# Substitutions in an antibody Fv against a DUF1330 protein

The target was a DUF1330 domain-containing protein from Caulobacteraceae.

Target sequence: MTDTPTAKAYVINEIVVTDPDRYAEYAALAKPTVEAFGGRYMVRGGAGQALVGEPPAARIVVLEFPDRPTALAWRASPDYQAALRIREAASTSRVYVVDGV

Starting Fv, with heavy (HC) and light (LC) chains each numbered sequentially: VH: EVQLLESGGGLVQPGGSLRLSCAASGFTLGDYGMSWVRQAPGKGLELVSDIDYYEDKEATYYSDSVKDRFTISRDDSKNTLYLQMNSLRAEDTAVYYCTVNSALALAYWGQGTLVTVSS VL: DIQLTQSPSSLSASVGDRVTITCRASQSISESVLSELHWYQQKPGKAPKLLIYRASLLQSGVPSRFSGSGSGTDFTLTISSLQPEDFATYYCQHSSLYGSTFGGGTKVEIK

The two are predicted to dock like this:
């Protein structure tokens, strides 16, 4: 903890919701799983504004995790994977992880 | 630092009302689930109410002992949680704690505020 | 609607002793972040504090002499070497999206 600070990791979600009621079910299940892996929501459901280029997806969610391995472990976890199946039936998305500074 | 400061407790007669407040600092209250937990003198802990927010939807829970008499709410602009307690009974006498939920555990607790319901 | 039974209701032990407290659930608790068992410590006159979450994970800042274990209906909190500052009442809690329940507490007294 003191020798080599680990960069945070950010999971960036660009989501088009097609079934809002099912998506809300996903969100209720997903939030405890994020918190269980030490994650927190940095951006939660705001539509973006394009400054240059194409506009963003209708919904942006950015999650912060202590490091990339933790973010990937969260995404692979059984509880999150179960929630994800609900999300996949209720939306389309592009999701990726980036390291912070 | 995360801090939770409860206020609004006191002595009230049966049938009366009180509103408890919990001022939060060091975090954004609206980002987490919040709970009220009470402890009657010499007794154990009892969940009173929960509030959380999921994708534009507010979710609340009340224990059967307080349902229809107590209302949990929050004011995100003041970073404050509330508990409106109506139709108070002697069995509502307790210290009331405000807590922050993370991963469904009660991760941080305030110091508590005493409510005494007595003639 | 899971009821939790803690035992013993109280105990007395010496500094250095290994102490085990049990919590039994009326229904099986699955190992899921959506339905979990937690442990809290409450010292006299103070608010409770979280010790163990998800049955076995240590909360930040909690000494390593505390550990939790168990699954299904039977859960334990262990203090491997009791210290004077561990005089307190310990509570288990089951939590879910639909509410939570606490055990009745176990009071630990230092001889």
């Amino acid at each position: 903890m003191t020798d080599t600070p680990t960069a945070k990791a950010y999971v960036i979600n660009e989501i088009v919701v097609t079934d809002p009621d099912r998506y809300a079910e996903y969100a209720a299940l997903a939030k405890p799983t994020v918190e269980a892996f030490g994650g927190r929501y940095m951006v939660r459901g705001g539509a973006g504004q394009a400054l240059v280029g194409e506009p963003p997806a209708a919904r942006i969610v950015v999650l912060e995790f202590p490091d990339r391995p933790t973010a990937l472990a969260w995404r692979a976890s059984p509880d999150y994977q179960a929630a994800l199946r609900i999300r996949e039936a209720a939306s389309t998305s592009r999701v990726y992880v980036v390291d912070g500074v | 630092e995360v801090q939770l400061l409860e206020s609004g407790g006191g002595l009230v007669q049966p049938g009366g009302s009180l509103r408890l407040s919990c001022a939060a600092s060091g975090f954004t209250l609206g980002d987490y689930g919040m709970s009220w937990v009470r402890q009657a003198p010499g007794k154990g802990l009892e969940l009173v109410s929960d509030i959380d927010y999921y994708e534009d939807k507010e979710a609340t829970y009340y224990s059967d002992s307080v349902k229809d008499r107590f209302t949990i709410s929050r004011d995100d602009s003041k970073n404050t949680l509330y508990l409106q307690m109506n139709s108070l009974r002697a069995e509502d006498t307790a210290v009331y704690y405000c807590t922050v939920n993370s991963a469904l555990a009660l991760a941080y607790w305030g110091q508590g505020t005493l409510v005494t319901v007595s003639s | 609607d899971i009821q939790l039974t803690q035992s013993p209701s109280s105990l007395s032990a010496s500094v250095g002793d290994r102490v085990t407290i049990t919590c039994r659930a009326s229904q099986s608790i699955s190992e899921s972040v959506l339905s979990e068992l937690h442990w809290y410590q409450q010292k006299p006159g103070k608010a409770p504090k979280l010790l163990i979450y998800r049955a076995s994970l240590l909360q930040s800042g909690v000494p390593s002499r505390f550990s939790g274990s168990g699954s299904g209906t039977d859960f334990t909190l262990t203090i491997s070497s009791l210290q004077p500052e561990d005089f307190a009442t310990y509570y288990c809690q089951h939590s879910s999206l639909y509410g939570s329940t606490f055990g009745g507490g176990t009071k630990v007294e230092i001889k």

All structures and binding effects described here were computed rather than measured.

## 1. HC Y53K and LC S32V/L34I/L97F

In our computational screen, HC Y53K with LC S32V/L34I/L97F was predicted to weaken binding. In the starting parent, HC Y53 formed a backbone hydrogen bond to target R44, LC S32 grazed target D79, LC L34 lay against target L29 and P32, and LC L97 met target L29. The variant could not be placed reliably on the target, so the loss could not be traced to any one substitution.

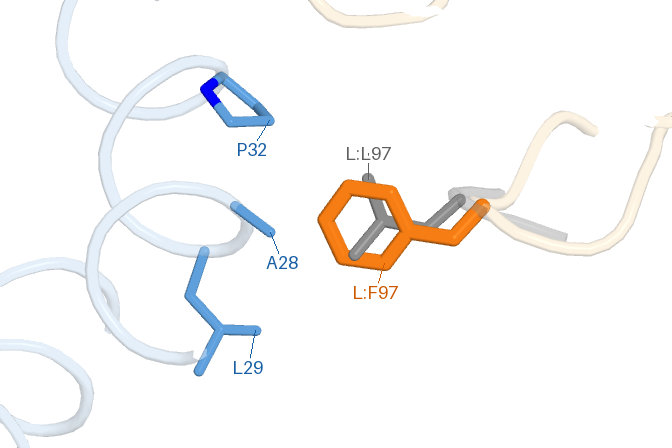
LC L97F superposed on the parent's pose near target A28, L29 and P32, with the old side chain gray, the new one orange and target residues blue. Only one of the repeated predictions is pictured each time, with dashes for its possible hydrogen bonds; the discussion ignores those that don't recur across predictions.

## 2. HC S102Y

The computed binding call for HC S102Y was no change. Serine had only brushed target E35, whereas tyrosine rested against it and hydrogen-bonded to the backbone of target G39. LC R54 also gained a hydrogen bond to the backbone of target A36. These additions brought no evident benefit, and the parent was kept.

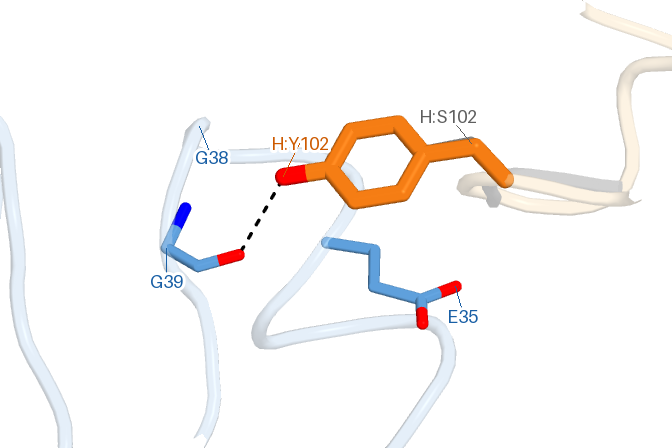
HC S102Y beside target E35, G38 and G39.

## 3. HC Y54F

Introduced into the parent, HC Y54F produced no net change in predicted binding. Both rings lay against target A27, A28 and K31, suggesting that the hydroxyl contributed little. Tyrosine was retained.

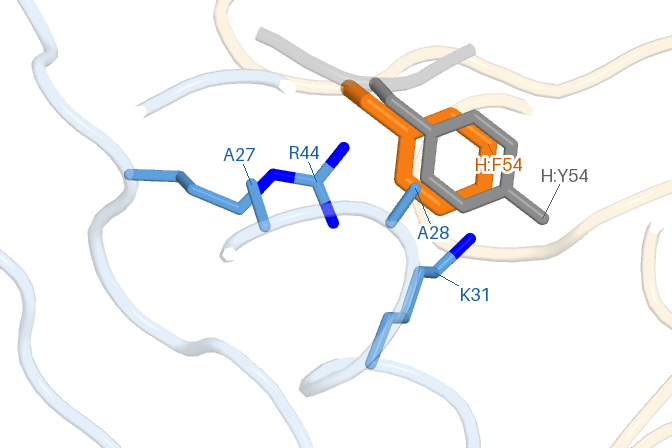
HC Y54F with target A27, A28, K31 and R44.

## 4. HC Y53E/K57R and LC L97D

With HC Y53E/K57R and LC L97D, modelled binding weakened. In the parent, HC Y53 hydrogen-bonded to target R44, HC K57 formed a salt bridge with target D21 and touched A24, and LC L97 contacted target L29. No dependable pose emerged for the variant. A carboxylate beside a target leucine may have been costly, but that substitution was not tested alone.

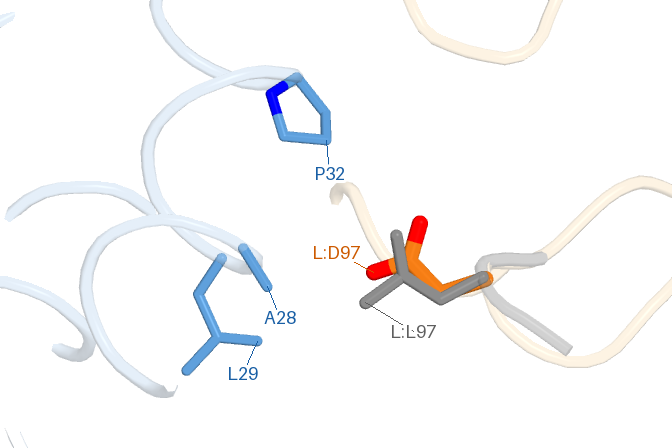
LC L97D superposed on the parent's pose near target A28, L29 and P32.

## 5. HC D52E

HC D52E was predicted to weaken binding. The aspartate had formed a salt bridge with target K31, and the variant's binding geometry was uncertain. Because glutamate preserves the charge while adding a methylene, the position appeared sensitive to side-chain length.

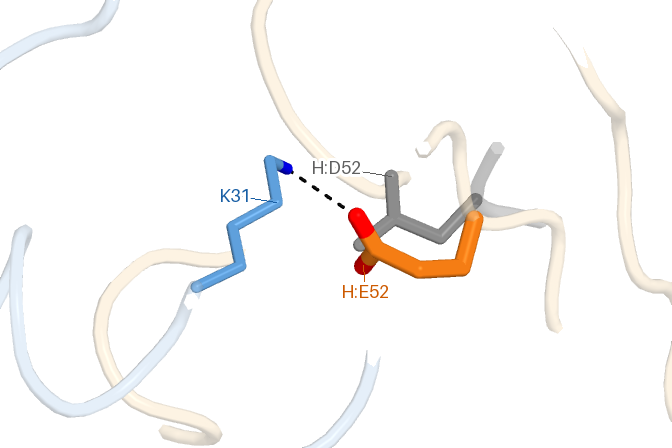
HC D52E with target K31.

## 6. HC G30S/K57F/S102R

The computed call for HC G30S/K57F/S102R was a large gain in binding, and this variant became the parent. At HC 57, the salt bridge with target D21 gave way to broader packing against target Y23, A24, A27 and R59, a patch that plausibly suited a nonpolar side chain. HC S30 made a backbone hydrogen bond to target R44, where glycine had lacked a stable contact, while HC R102, like the serine before it, only skimmed the target.

Nearby, HC Y53 gained a backbone hydrogen bond to target K31 as HC D31 lost its own. HC Y53 also settled against target R44, and HC E55 hydrogen-bonded to target Y23. The separate contributions of the substitutions were not resolved.

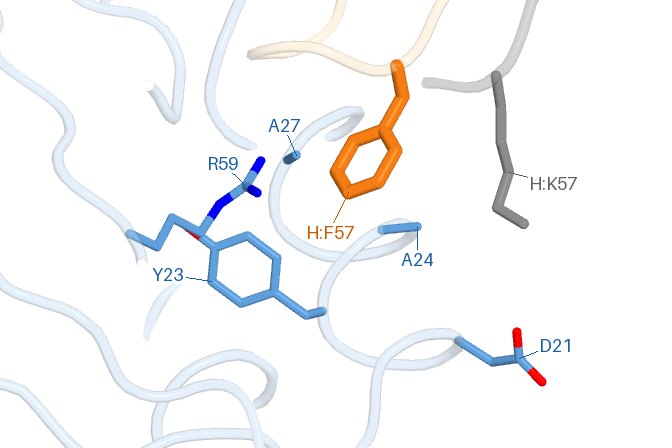
HC K57F among target D21, Y23, A24, A27 and R59.

## 7. HC D52E/A103S and LC R54Q

Introduced into the new parent, HC D52E/A103S with LC R54Q produced a large loss in predicted binding. HC E52 kept the salt bridge with target K31. HC S103 retained the backbone hydrogen bond to target E35 but lost alanine's packing there, and neighboring HC L104 came away from target P32. LC Q54 gave up a marginal contact with target A36. Poorer packing may have compounded the penalty seen for HC D52E alone.

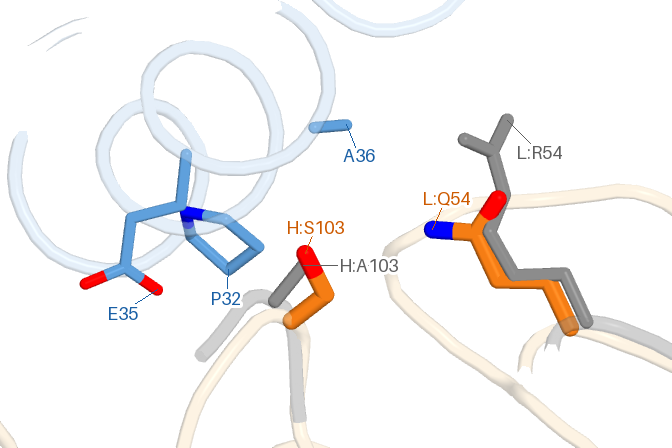
HC A103S and LC R54Q with target P32, E35 and A36.

## 8. HC S30G and LC L34W/R54V

With HC S30G and LC L34W/R54V, predicted binding held steady, and the parent was kept. HC G30 preserved the backbone hydrogen bond to target R44, which evidently did not require serine. LC W34 kept leucine's contacts with target L29 and P32, reached T33 and D79, and hydrogen-bonded to the target L29 backbone. LC V54 no longer brushed target A36.

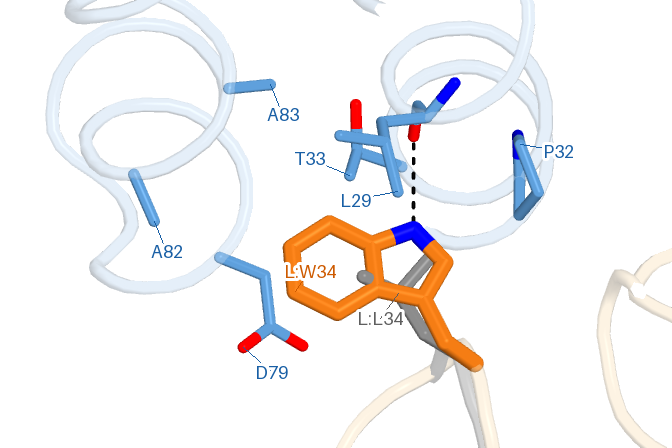
LC L34W with target L29, P32, T33 and D79.

## 9. HC Y32I and LC S32Y/L34I

In our screen, HC Y32I with LC S32Y/L34I was predicted to leave binding about the same, and it was not adopted. Position 32 of each antibody chain remained peripheral, while LC I34 kept target P32 and exchanged target L29 for D79. Gains elsewhere, including HC D31 contacts with target K31 and R44, may have offset losses such as LC V33 packing against target T33 and D79.

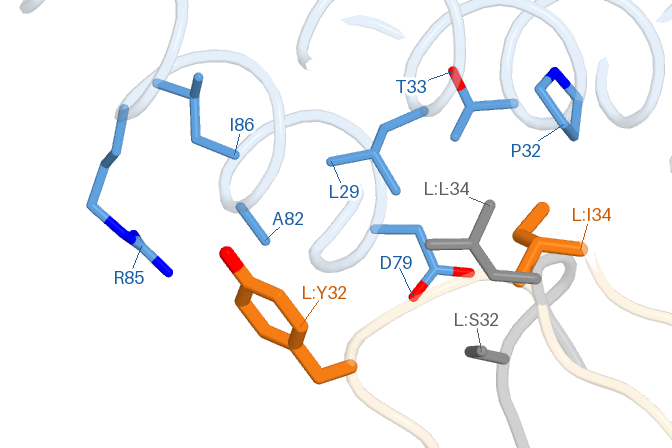
LC S32Y/L34I near target L29, P32, T33 and D79.

## 10. HC F57L

The computed binding call for HC F57L was no change. Leucine only grazed target A24, whereas phenylalanine had covered target Y23, A24, A27 and R59. The contacts did not explain this tolerance, which suggested that the ring was dispensable. Phenylalanine nevertheless stayed in the parent.

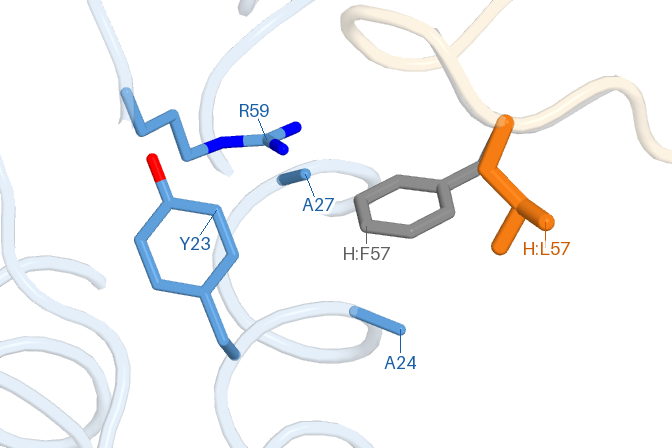
HC F57L with target Y23, A24, A27 and R59.

## 11. HC F57K/E58V and LC S30G/G99S

Introduced together, HC F57K/E58V and LC S30G/G99S produced a large loss in modelled binding. HC K57 regained its salt bridge with target D21 but kept only target A24 from the patch beneath the ring. Hydrogen bonds from HC E55 to target Y23 and between the backbones of HC D56 and target R44 disappeared. The other substituted positions made no persistent contact before or after, leaving lysine the likeliest, though unproven, cause.

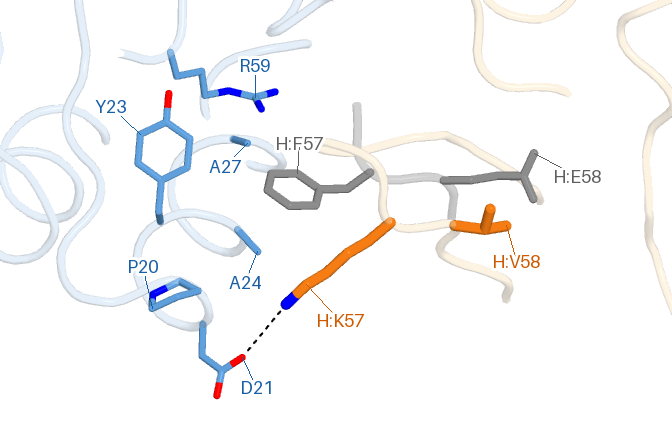
HC F57K/E58V with target D21, Y23, A24, A27 and R59.

## 12. HC E58V

With HC E58V alone, predicted binding improved, and the substitution was carried forward. Neither residue engaged the target consistently, so direct contacts did not account for the gain. Removing a charge from this acidic CDR-H2 loop, or adding a branched side chain, may have altered its conformational preferences.

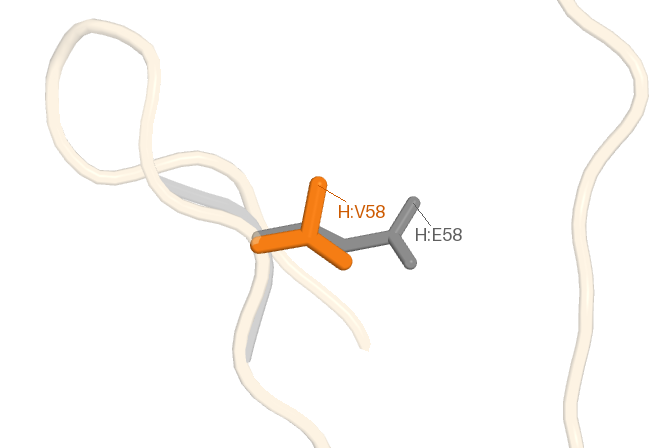
HC E58V, with no target residue close enough to be drawn.

## 13. HC L29F and LC S30G/V33I/E36A

HC L29F with LC S30G/V33I/E36A was predicted to strengthen binding, and this variant became the parent. Of these positions, only LC 33 held steady contact with the target. Isoleucine kept valine's packing against target T33, A36 and D79 and its backbone hydrogen bond to D79, and also reached target P32. HC D31 recovered its backbone hydrogen bond to target K31, while LC S32 lost a hydrogen bond to target D79. The larger aliphatic group may have fitted the helix surface better, although its effect was not isolated.

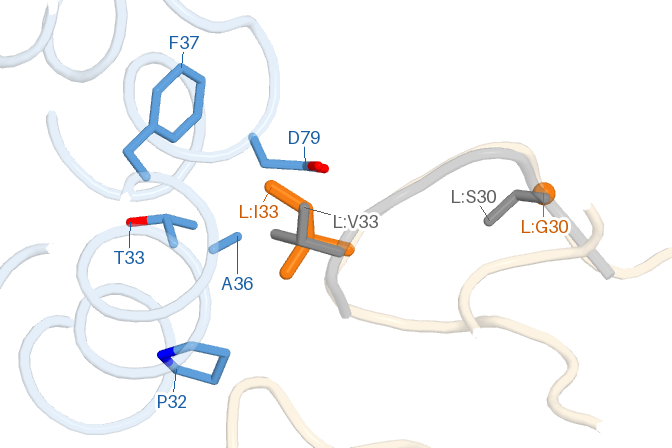
LC S30G/V33I with target P32, T33, A36, F37 and D79.

## 14. LC G99S

The computed call for LC G99S was no change in binding. Neither residue made a lasting target contact, and CDR-L3 apparently had room for a small side chain. Glycine was retained.

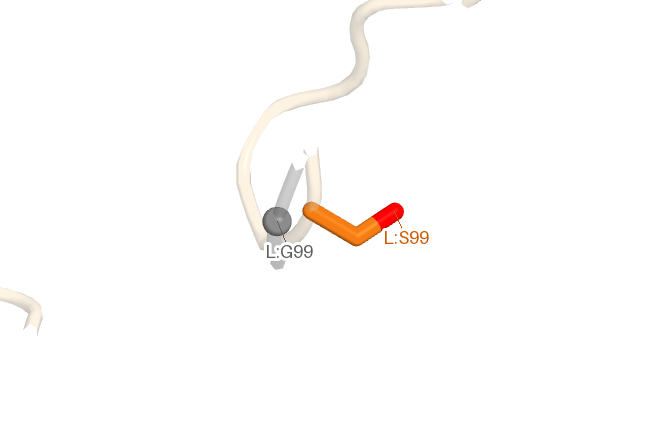
LC G99S, with no target residue near enough to show.

## 15. HC E55F

Introduced into the parent, HC E55F produced a large loss in predicted binding. Glutamate had formed a salt bridge with target R59 and a hydrogen bond to Y23, while lying against target Y23, A27 and V61. Phenylalanine contacted target V17, Y23, G45, R59 and V61 but could supply neither polar interaction, and the adjacent HC D56 lost its backbone pairing with target R44. Nonpolar bulk apparently could not replace this network.

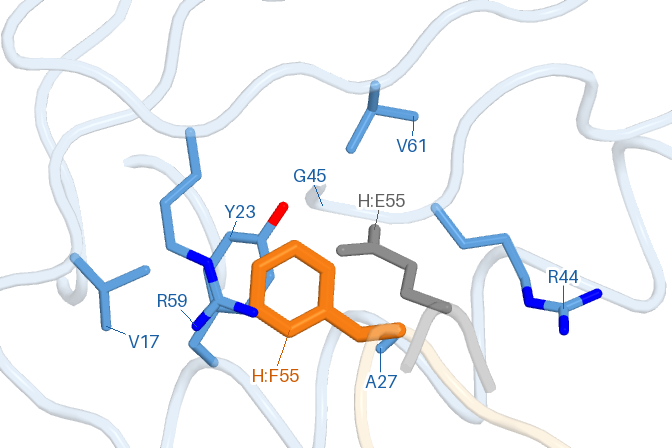
HC E55F among target V17, Y23, R44, R59 and V61.

## 16. HC D56E

With HC D56E, modelled binding weakened. Glutamate preserved both the backbone pairing with target R44 and the salt bridge with target R59. However, HC D31 lost its hydrogen bond to target K31, and HC D52 came close to the like-charged target E35. Accommodating the longer side chain may therefore have shifted other parts of the interface.

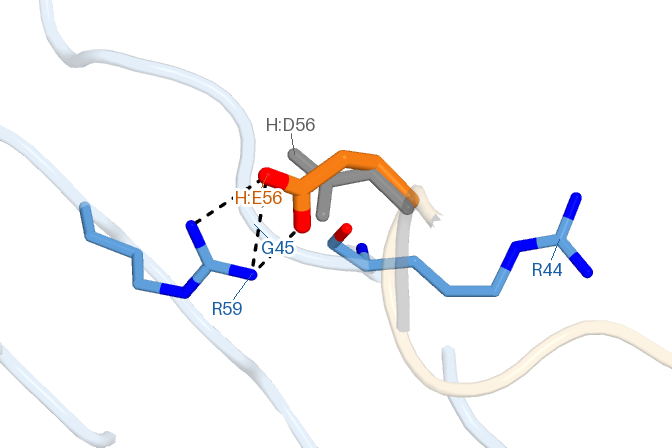
HC D56E beside target R44, G45 and R59.

## 17. HC D31E/E55Q and LC S32A

In our screen, HC D31E/E55Q with LC S32A was predicted to weaken binding. HC E31 kept aspartate's interactions with target K31 and R40, and LC A32, like serine, only grazed target D79. HC Q55 still hydrogen-bonded to target Y23, but lost contact with V61 and replaced the salt bridge to target R59 with a hydrogen bond. Loss of this charge pair was a plausible cause, despite new packing of LC I33 against target F37 and LC L34 against target T33.

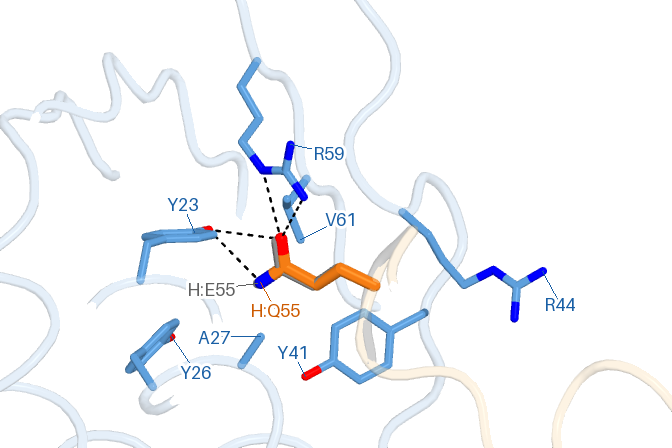
HC E55Q with target Y23, A27, R59 and V61.

## Final design and target preferences

Variant 13 was the best design, with a confidently modelled interface and much stronger predicted binding than the start. It carried HC L29F/G30S/K57F/E58V/S102R and LC S30G/V33I/E36A.

Final sequence: VH: EVQLLESGGGLVQPGGSLRLSCAASGFTFSDYGMSWVRQAPGKGLELVSDIDYYEDFVATYYSDSVKDRFTISRDDSKNTLYLQMNSLRAEDTAVYYCTVNRALALAYWGQGTLVTVSS VL: DIQLTQSPSSLSASVGDRVTITCRASQSIGESILSALHWYQQKPGKAPKLLIYRASLLQSGVPSRFSGSGSGTDFTLTISSLQPEDFATYYCQHSSLYGSTFGGGTKVEIK

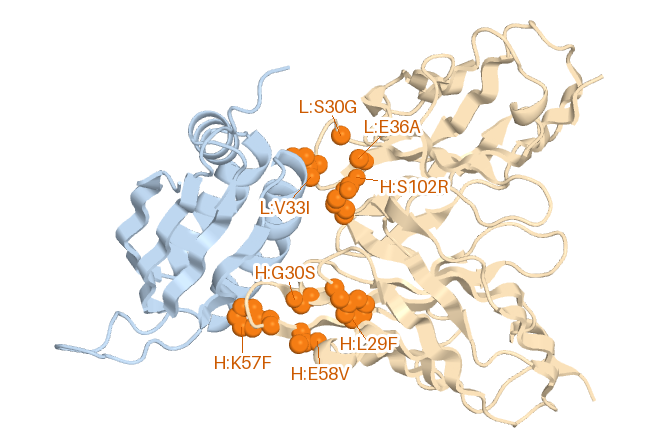
The final complex, with the target pale blue, the binder pale orange and side chains that differ from the start shown as orange spheres.

The predictions favored acidic side chains facing the target's basic residues: HC D52 at K31, HC E55 and D56 at R59, and HC D31 at R40. Aspartate was preferred to glutamate at HC 52 and 56, and glutamate to phenylalanine at HC 55. Backbone hydrogen bonds to target K31, E35, R44 and D79 supported these pairs.

Along the target's helical surface from Y23 to A36, the predictions favored hydrophobic packing. This came from tyrosine or phenylalanine at HC 54, phenylalanine at HC 57 (where leucine was tolerated), small HC A103, and aliphatic HC L104 and LC I33, L34 and L97. Valine was preferred to glutamate at HC 58 despite making no stable contact, whereas extra contacts at HC 102 or LC 34 brought no evident advantage.

The clearest changes to avoid were lengthening HC D52 or D56 and replacing the HC E55 carboxylate with a nonpolar ring. Lysine at HC 57, glutamine at HC 55, charged residues at HC 53, serine at HC 103 and aspartate at LC 97 also accompanied weaker predicted binding, although each was tested only alongside other substitutions.